Reading side-chain swaps in a minibinder against HARBI1

The target is the putative nuclease HARBI1 from Chionoecetes opilio.

Target sequence: MLIEQNKADFFNISRFPHVIGAVDGTYVRIVAPKENEEVFVNRKGYHSINVQVVFDAKCKLLDILAKWPVSVHDSRILNDSGVTSLFERGYTPAGCHLLGDRGYGGKTWLLTPYLQPRSGHQSRYNININIPVNEEYDVVGEAEDDVARRAVVRAPRAVPLPQAVRRNAARLYRDDFSYLHFSNEV

Starting binder: NRLRRERRAFLRGFAPFLERLLEAAQRDGSSEGTFFLPDGSYLDVDVRRNPDDPSRPDIRIRHYR

Computed backbone of the complex, before any changes:
Amino acid sequence: MLIEQNKADFFNISRFPHVIGAVDGTYVRIVAPKENEEVFVNRKGYHSINVQVVFDAKCKLLDILAKWPVSVHDSRILNDSGVTSLFERGYTPAGCHLLGDRGYGGKTWLLTPYLQPRSGHQSRYNININIPVNEEYDVVGEAEDDVARRAVVRAPRAVPLPQAVRRNAARLYRDDFSYLHFSNEV
Amino acid sequence: NRLRRERRAFLRGFAPFLERLLEAAQRDGSSEGTFFLPDGSYLDVDVRRNPDDPSRPDIRIRHYR
């Protein structure tokens, strides 16, 4: 099965286990229709679409899809058989993951760097995840400038967001993963 | 770092290709194109104007290996 070879290839370049690919993306602007009338007057001008790709350790394209970045009721599915869709539907074998940079929301199948690693194994996880992911972090994995990058003063929240609940589960998964696989002392 | 460079290079090439297709679809109602990858595989991209929501065209991408 190609999955085991993909995991082995990815381990060879990064020492990060159980991964078959890395996610990346960019925004493409959609210019407003060329109308010479005021028919378009109530739109916000133009929109952006996210082009998201998955590459394996041999730099082969595994998946590509175009996604609308924000919608209250965005039900349009632009990719019908890609690797990302399979993960979303739970069809990939357990223990397979993708890597993404900090800009992606973590999932049990999409691992991302820590903003503030708080242990040796989390720091080692960060060092290794950043080899294939497009972030330039110090070798030690310090995240102090990330903390100082934006001073966010958080008042106690009355109601947690549903998105926050999903992120908590993903964070617990990542903590277990980093503990299990990156606890060896150097 | 090679993997990171290759992903970014792909996106730098694909983004303007898709932007041109989107512009053509807005003008003509639909557009299509082929984007070649370094390994000899390619992407066929079809864009259709969406009559129910002209601001959200239908984009279909097929990867041929």
């Amino acid at each position: 099965m190609l999955i085991e070879q993909n995991k082995a290839d990815f381990f060879n370049i990064s020492r990060f286990p159980h991964v078959i690919g890395a996610v990346d993306g960019t925004y493409v602007r959609i210019v407003a229709p060329k109308e010479n009338e005021e028919v378009f007057v109530n739109r916000k001008g133009y929109h952006s679409i996210n082009v998201q790709v998955v590459f394996d350790a041999k730099c082969k394209l595994l998946d590509i899809l175009a996604k609308w970045p924000v919608s209250v009721h965005d039900s349009r599915i632009l990719n019908d058989s890609g690797v990302t869709s399979l993960f979303e539907r739970g069809y990939t074998p357990a223990g397979c993951h993708l890597l993404g940079d900090r800009g992606y929301g973590g999932k049990t199948w999409l691992l991302t760097p820590y903003l503030q690693p708080r242990s040796g194994h989390q720091s080692r996880y960060n060092i290794n995840i950043n080899i294939p992911v497009n972030e330039e972090y110090d070798v030690v994995g310090e995240a102090e400038d990330d903390v100082a990058r934006r001073a966010v003063v958080r008042a106690p929240r009355a109601v947690p967001l549903p998105q926050a609940v999903r992120r908590n589960a993903a964070r617990l998964y990542r903590d277990d993963f980093s503990y299990l696989h990156f606890s060896n002392e150097v | 770092n090679r993997l990171r460079r290759e992903r970014r290079a792909f996106l730098r090439g694909f983004a303007p290709f898709l932007e041109r297709l989107l512009e053509a679809a807005q003008r003509d109602g639909s557009s299509e194109g082929t984007f070649f990858l370094p390994d000899g595989s390619y992407l066929d991209v079809d864009v259709r104007r969406n009559p129910d929501d002209p601001s959200r065209p239908d984009i279909r991408i097929r990867h041929y290996r």

All structures and effects on binding described here are computed, not measured.

Are L3M, L11D and H63E together favourable or unfavourable for predicted binding? In the starting design, our first parent, L3 touches target F10 and C59, L11 lies against target D24, G25, T26 and V53, and H63 meets target L61.

Prediction: Strongly unfavourable, so the parent stays. The variant has no reliable placement on the target. An aspartate beside target D24 would plausibly be repelled, though the other swaps may contribute.

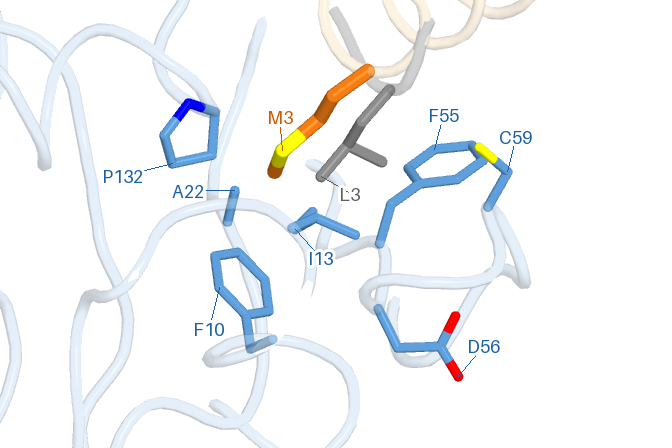
L3M near target F10, C59 and P132, with the old side chain gray, the new one orange and target residues blue. These views use one predicted model apiece and draw its polar contacts as dashes; only those that persist from model to model count as bonds in the text.

Consider L11Y, R56Y and R65V. Helix residue L11 sits by target D24 and V53, loop residue R56 rests on target W68, and R65 grazes target L61 and L62. Do the swaps raise, lower or preserve modelled binding?

Prediction: They lower it sharply. Y11 hydrogen-bonds to target D24 and Y56 meets target F40 and P69, but the binder shifts, and its R8 loses a salt bridge to target D24. Tyrosine may be too bulky for the leucine's place.

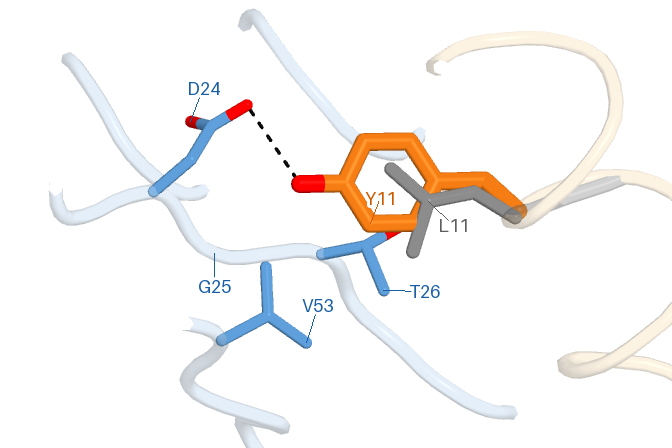
L11Y beside target D24, G25, T26 and V53.

Are R2L, F10S and E19L predicted to bring stronger binding than the parent's? Along the helix, R2 touches target C59, F10 nestles among target V53, F55 and I64, and E19 brushes target V28 and R29.

Prediction: No, modelled binding weakens greatly, and no dependable pose emerges. A likely cause is that small, polar serine cannot cover the hydrophobic patch beneath the phenyl ring.

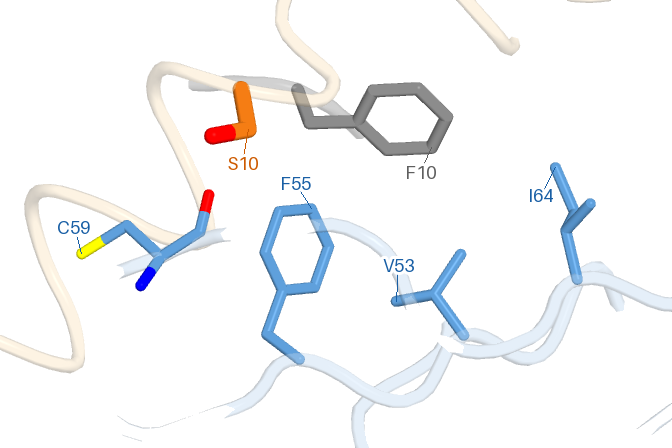
F10S among target V53, F55, C59 and I64.

How do E6K, R7P and L11Q affect the binder? E6 touches target C59, and L11 covers target D24 to T26 and V53. R7 leans on target F55, forms a salt bridge with target D24 and hydrogen-bonds to the backbone of target P132.

Prediction: The variant probably falls far short of the parent. Its contacts are uncertain, but proline tends to disrupt helices, and glutamine puts a polar group where leucine was packed.

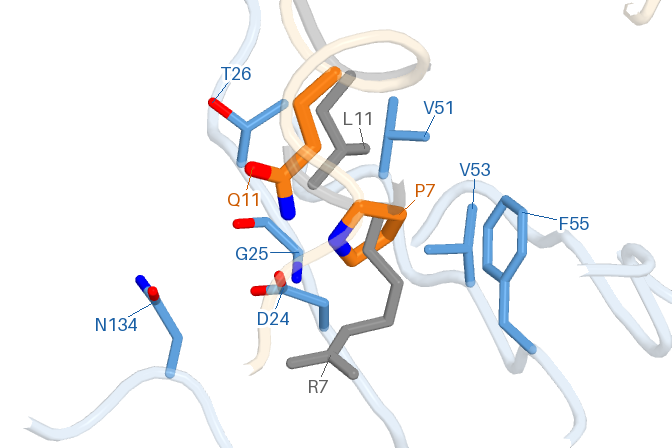
R7P and L11Q near target D24, T26, V53 and F55.

Is the combination R7L, Q26M and I61V favourable or unfavourable? R7 engages target D24, F55 and P132, Q26 touches target P33, and I61, on the third strand, meets target I64.

Prediction: Very unfavourable. L7 contacts target D24, V53 and F55, while M26 and V61 keep their partners. The salt bridges from binder R7 and R8 disappear, as does the contact of binder L43 with target L61. These losses may outweigh a few gains elsewhere, but no single swap can be blamed.

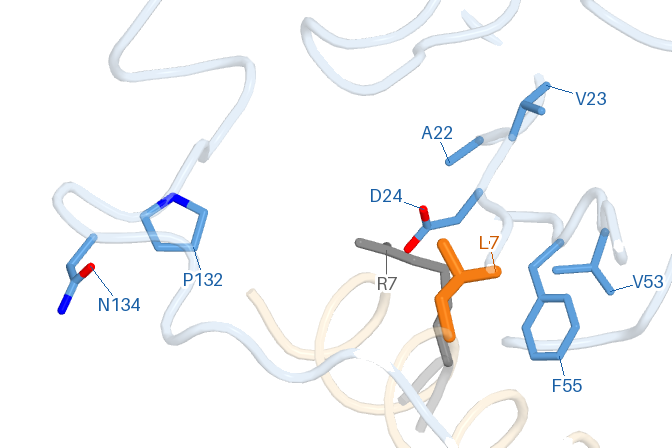
R7L with target D24, V53, F55 and P132.

Take the helix swaps L11E, L18F and L22E. The leucines touch the target around D24, at V28 and at I30, respectively. Does computed binding rise, fall or hold?

Prediction: It falls steeply, with no trustworthy pose. Burying glutamates in place of leucines is probably costly, especially beside the negative charge of target D24.

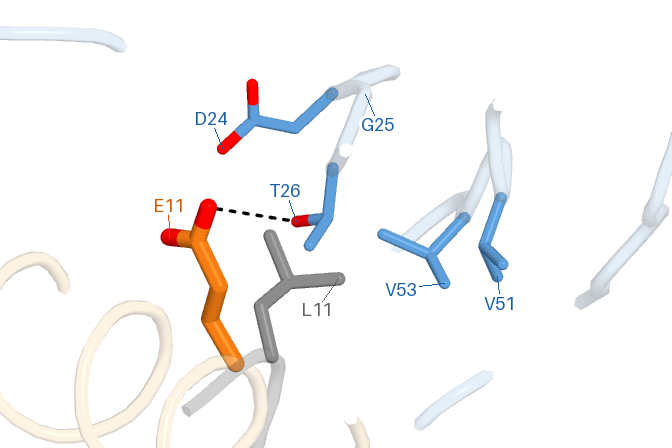
L11E beside target D24, T26 and V53.

Would F10L, A15F and R56K be expected to strengthen binding? F10 covers target V53, F55 and I64, A15 just reaches target T26 and V28, and R56 lies on target W68.

Prediction: No, much weaker binding is expected, and the binder's position is unresolved. Leucine may fill the aromatic ring's space poorly, or the large F15 may crowd the helix against the target.

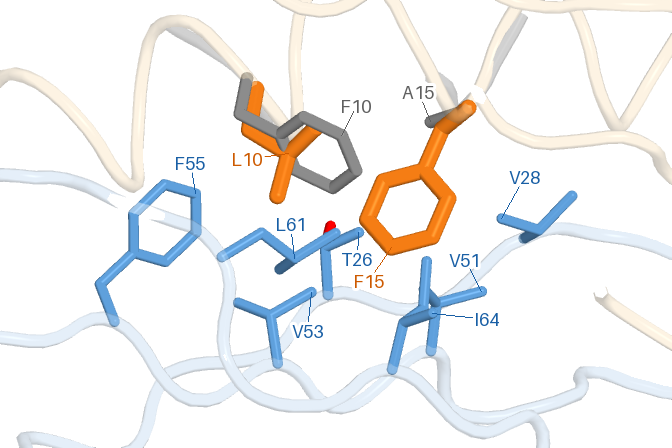
A15F and F10L near target T26, V28, V53, F55 and I64.

How does a variant with R4K, F10V and F14H compare with the parent? R4 hydrogen-bonds to target N134, F10 contacts target V53, F55 and I64, and F14 touches target V51 and I64.

Prediction: It probably does far worse. No clear pose is found. Replacing both phenylalanines, one helical turn apart, plausibly strips away much of the binder's hydrophobic face.

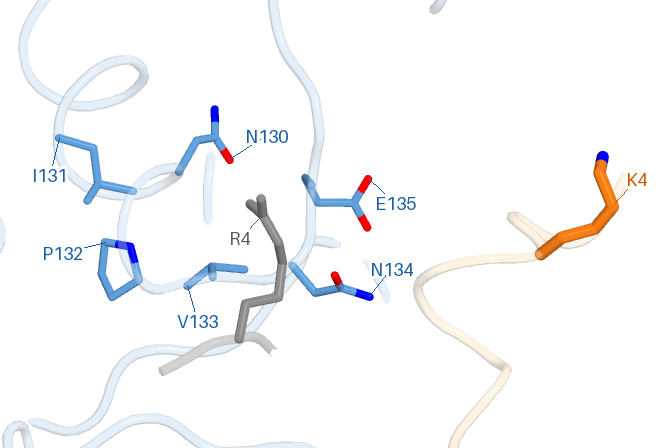
R4K by target P132, V133, N134 and E135.

Are E6T, E23G and I59V favourable or unfavourable? On the helix, E6 touches target C59 and E23 skims target V31. On the third strand, I59 meets target A66.

Prediction: Neither; the set looks neutral and is not kept. T6 touches target F55 and C59, V59 touches target I49 and A66, and G23 has no lasting contact. The shorter side chains apparently preserve enough packing.

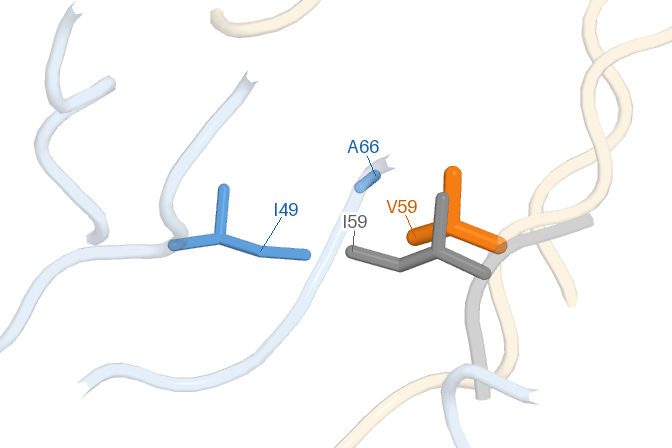
I59V with target I49 and A66.

Consider N1S, E23L and S55D. N1 and E23 lightly touch target I131 and V31, respectively, and loop residue S55 hydrogen-bonds to target R43. Is modelled binding raised, lowered or preserved?

Prediction: Raised, and this variant becomes the parent. S1 hydrogen-bonds to the backbone of target I131, L23 still only skims target V31, and D55 trades its hydrogen bond for contact with target P33. Binder E19 and Q26 now press against target R29 and V31, and binder D53 forms a salt bridge with target R76. The benefit may come from several small adjustments.

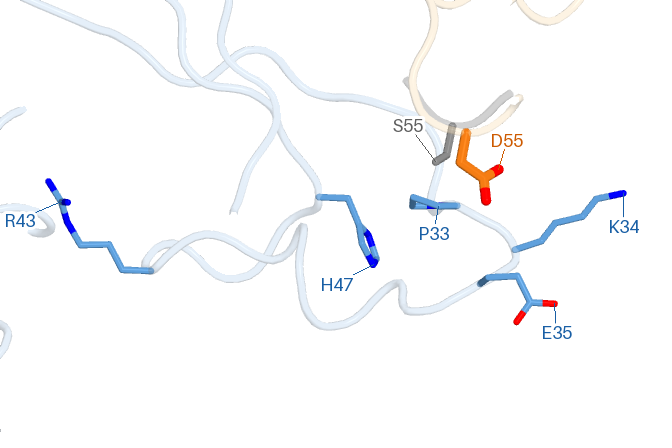
S55D near target P33, R43 and H47.

Are E6L, P57Y and R60A predicted to give stronger binding than this new parent's? E6 touches target C59, loop residue P57 rests on target W68 with a backbone hydrogen bond to it, and R60 has no regular target partner.

Prediction: No, computed binding drops greatly, with no settled pose. Proline's rigidity may be what shapes the loop against the target's tryptophan.

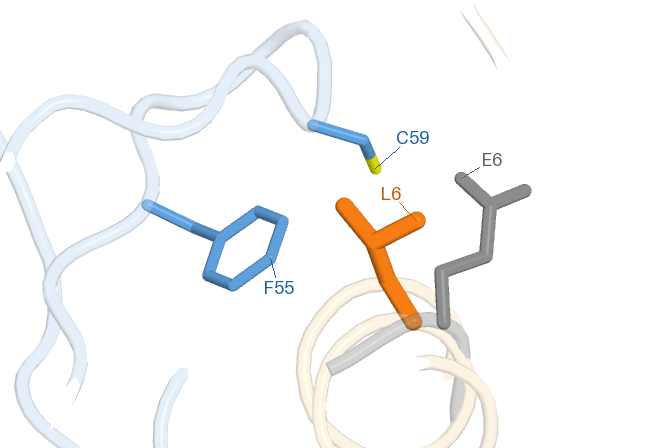
E6L beside target F55 and C59.

What do S1M, R8L and R12H do to the binder? S1 hydrogen-bonds to target I131. R8 pairs with target D24 and hydrogen-bonds to the backbone of target G25, while R12 makes no consistent contact.

Prediction: The variant probably trails the parent by a wide margin, and it cannot be placed with confidence. Methionine and leucine side chains cannot supply those polar bonds, which may explain the loss.

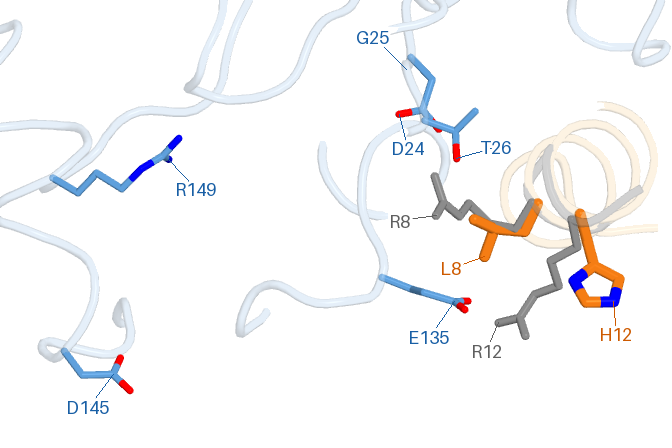
R8L and R12H near target D24, G25 and T26.

Are S1N, P16R and R60V favourable or unfavourable? S1 bonds to the backbone of target I131, whereas neither helix residue P16 nor strand residue R60 steadily touches the target.

Prediction: Highly unfavourable, with no reliable pose. The contacts do not explain so large a drop, since the starting design also has N1.

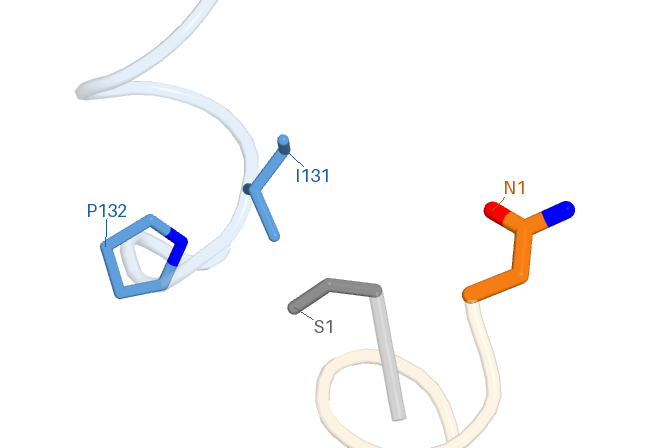
S1N next to target I131 and P132.

Now take R4M, L11N and F14M. R4 lies along target V133 to E135, L11 covers target D24 to T26 and V53, and F14 meets target V51 and I64. Do the swaps raise, lower or preserve computed binding?

Prediction: They lower it greatly, leaving the pose uncertain. Asparagine may lack the nonpolar shape that suits position 11, and flexible methionine may be a poor substitute for the ring of F14.

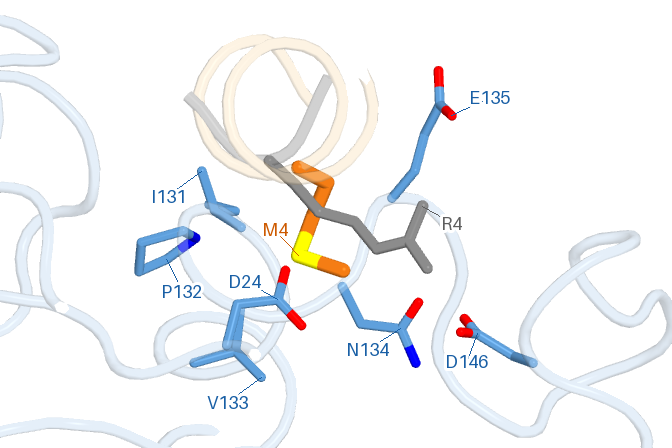
R4M near target V133, N134 and E135.

Can E19L, P57F and R60V strengthen modelled binding? E19 rests against target R29, P57 holds target W68, and R60 lacks a steady contact.

Prediction: No, expected binding is far weaker, and no convincing pose appears. Losing the loop's proline may again matter, though each P57 swap comes with an R60 swap that could affect the binder's own fold.

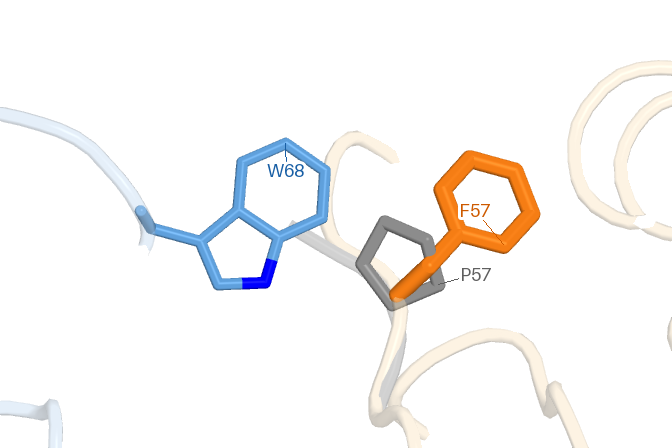
P57F with target W68.

How does the binder fare with L18Y, L22A and R56H? L18 touches target V28, and L22 grazes target V28, I30 and I49. R56 lies against target F40 and W68, close to the like charge of target R76.

Prediction: It probably performs far below the parent, with its placement in doubt. Any relief of repulsion may be outweighed by poorer packing in the loop or along the helix.

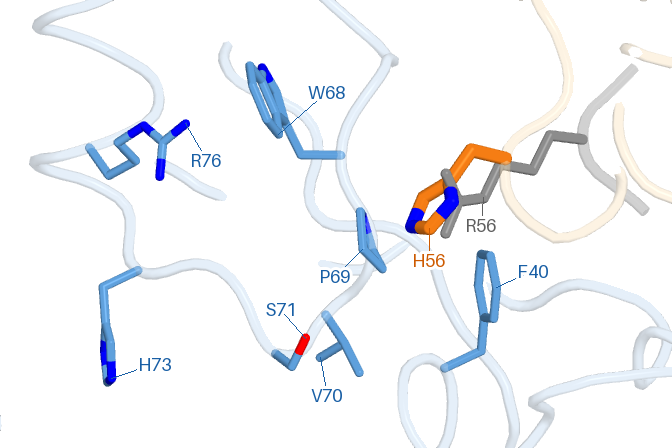
R56H among target F40, W68, P69 and R76.

Are the helix swaps R7I, P16A and E19R favourable or unfavourable? R7 touches target F55, pairs with target D24 and hydrogen-bonds to the target backbone at P132 and V133. P16 has no steady partner, and E19 touches target R29.

Prediction: Favourable, and all three are kept. I7 packs against target D24 and F55 without the polar bonds, while R19 touches target V28 and hydrogen-bonds to the backbone of target R29. Binder L23 and I59 gain contact with target I30 and I49, although binder L18, Q26 and D53 lose contacts. A16 has no steady contact but may stabilise the helix by replacing proline. The swaps' separate contributions are unknown.

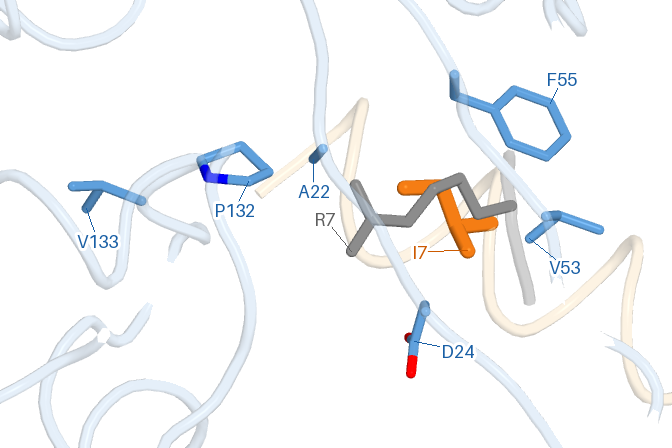
R7I with target D24, V53, F55 and P132.

This variant is the best overall and is predicted to bind far better than the start. It carries N1S, R7I, P16A, E19R, E23L and S55D.

Final binder: SRLRREIRAFLRGFAAFLRRLLLAAQRDGSSEGTFFLPDGSYLDVDVRRNPDDPDRPDIRIRHYR

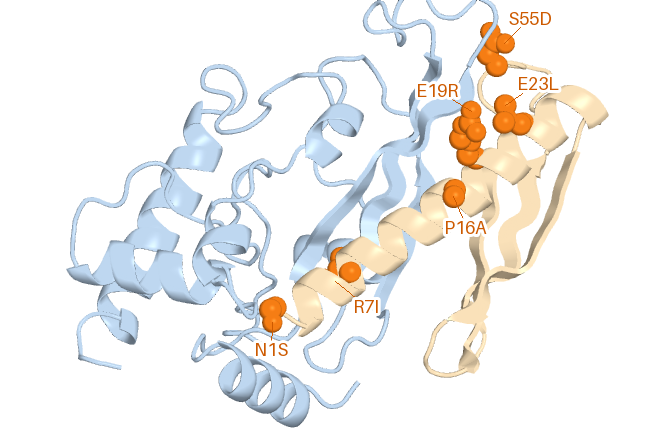
The final complex, with the target pale blue, the binder pale orange and side chains that differ from the start as orange spheres.

For this target, the predictions favour a helix with a hydrophobic face: binder L3 against target F10 and C59, binder F10 and F14 over target V51, V53, F55 and I64, and binder L11 beside target D24 to T26. Position 7 can do without its salt bridge, although isoleucine appears in an improved variant and leucine in a much poorer one, each with other swaps. Further along, the favoured design has alanine at 16, an arginine at 19 that reaches the target backbone, and leucine at 23 against target I30.

Outside the helix, the predictions favour keeping binder R56 and P57 on target W68. The best model also retains nonpolar strand residues L37, L43, I59 and I61 over target I49, L61, I64 and A66, and a salt bridge from binder D39 to target K60. Because swaps always come in groups, the cautions are inferences: avoid acidic, polar or bulky replacements for binder L11, smaller side chains at binder F10 and F14, a new proline in the helix, and the joint loss of binder P57 and R60.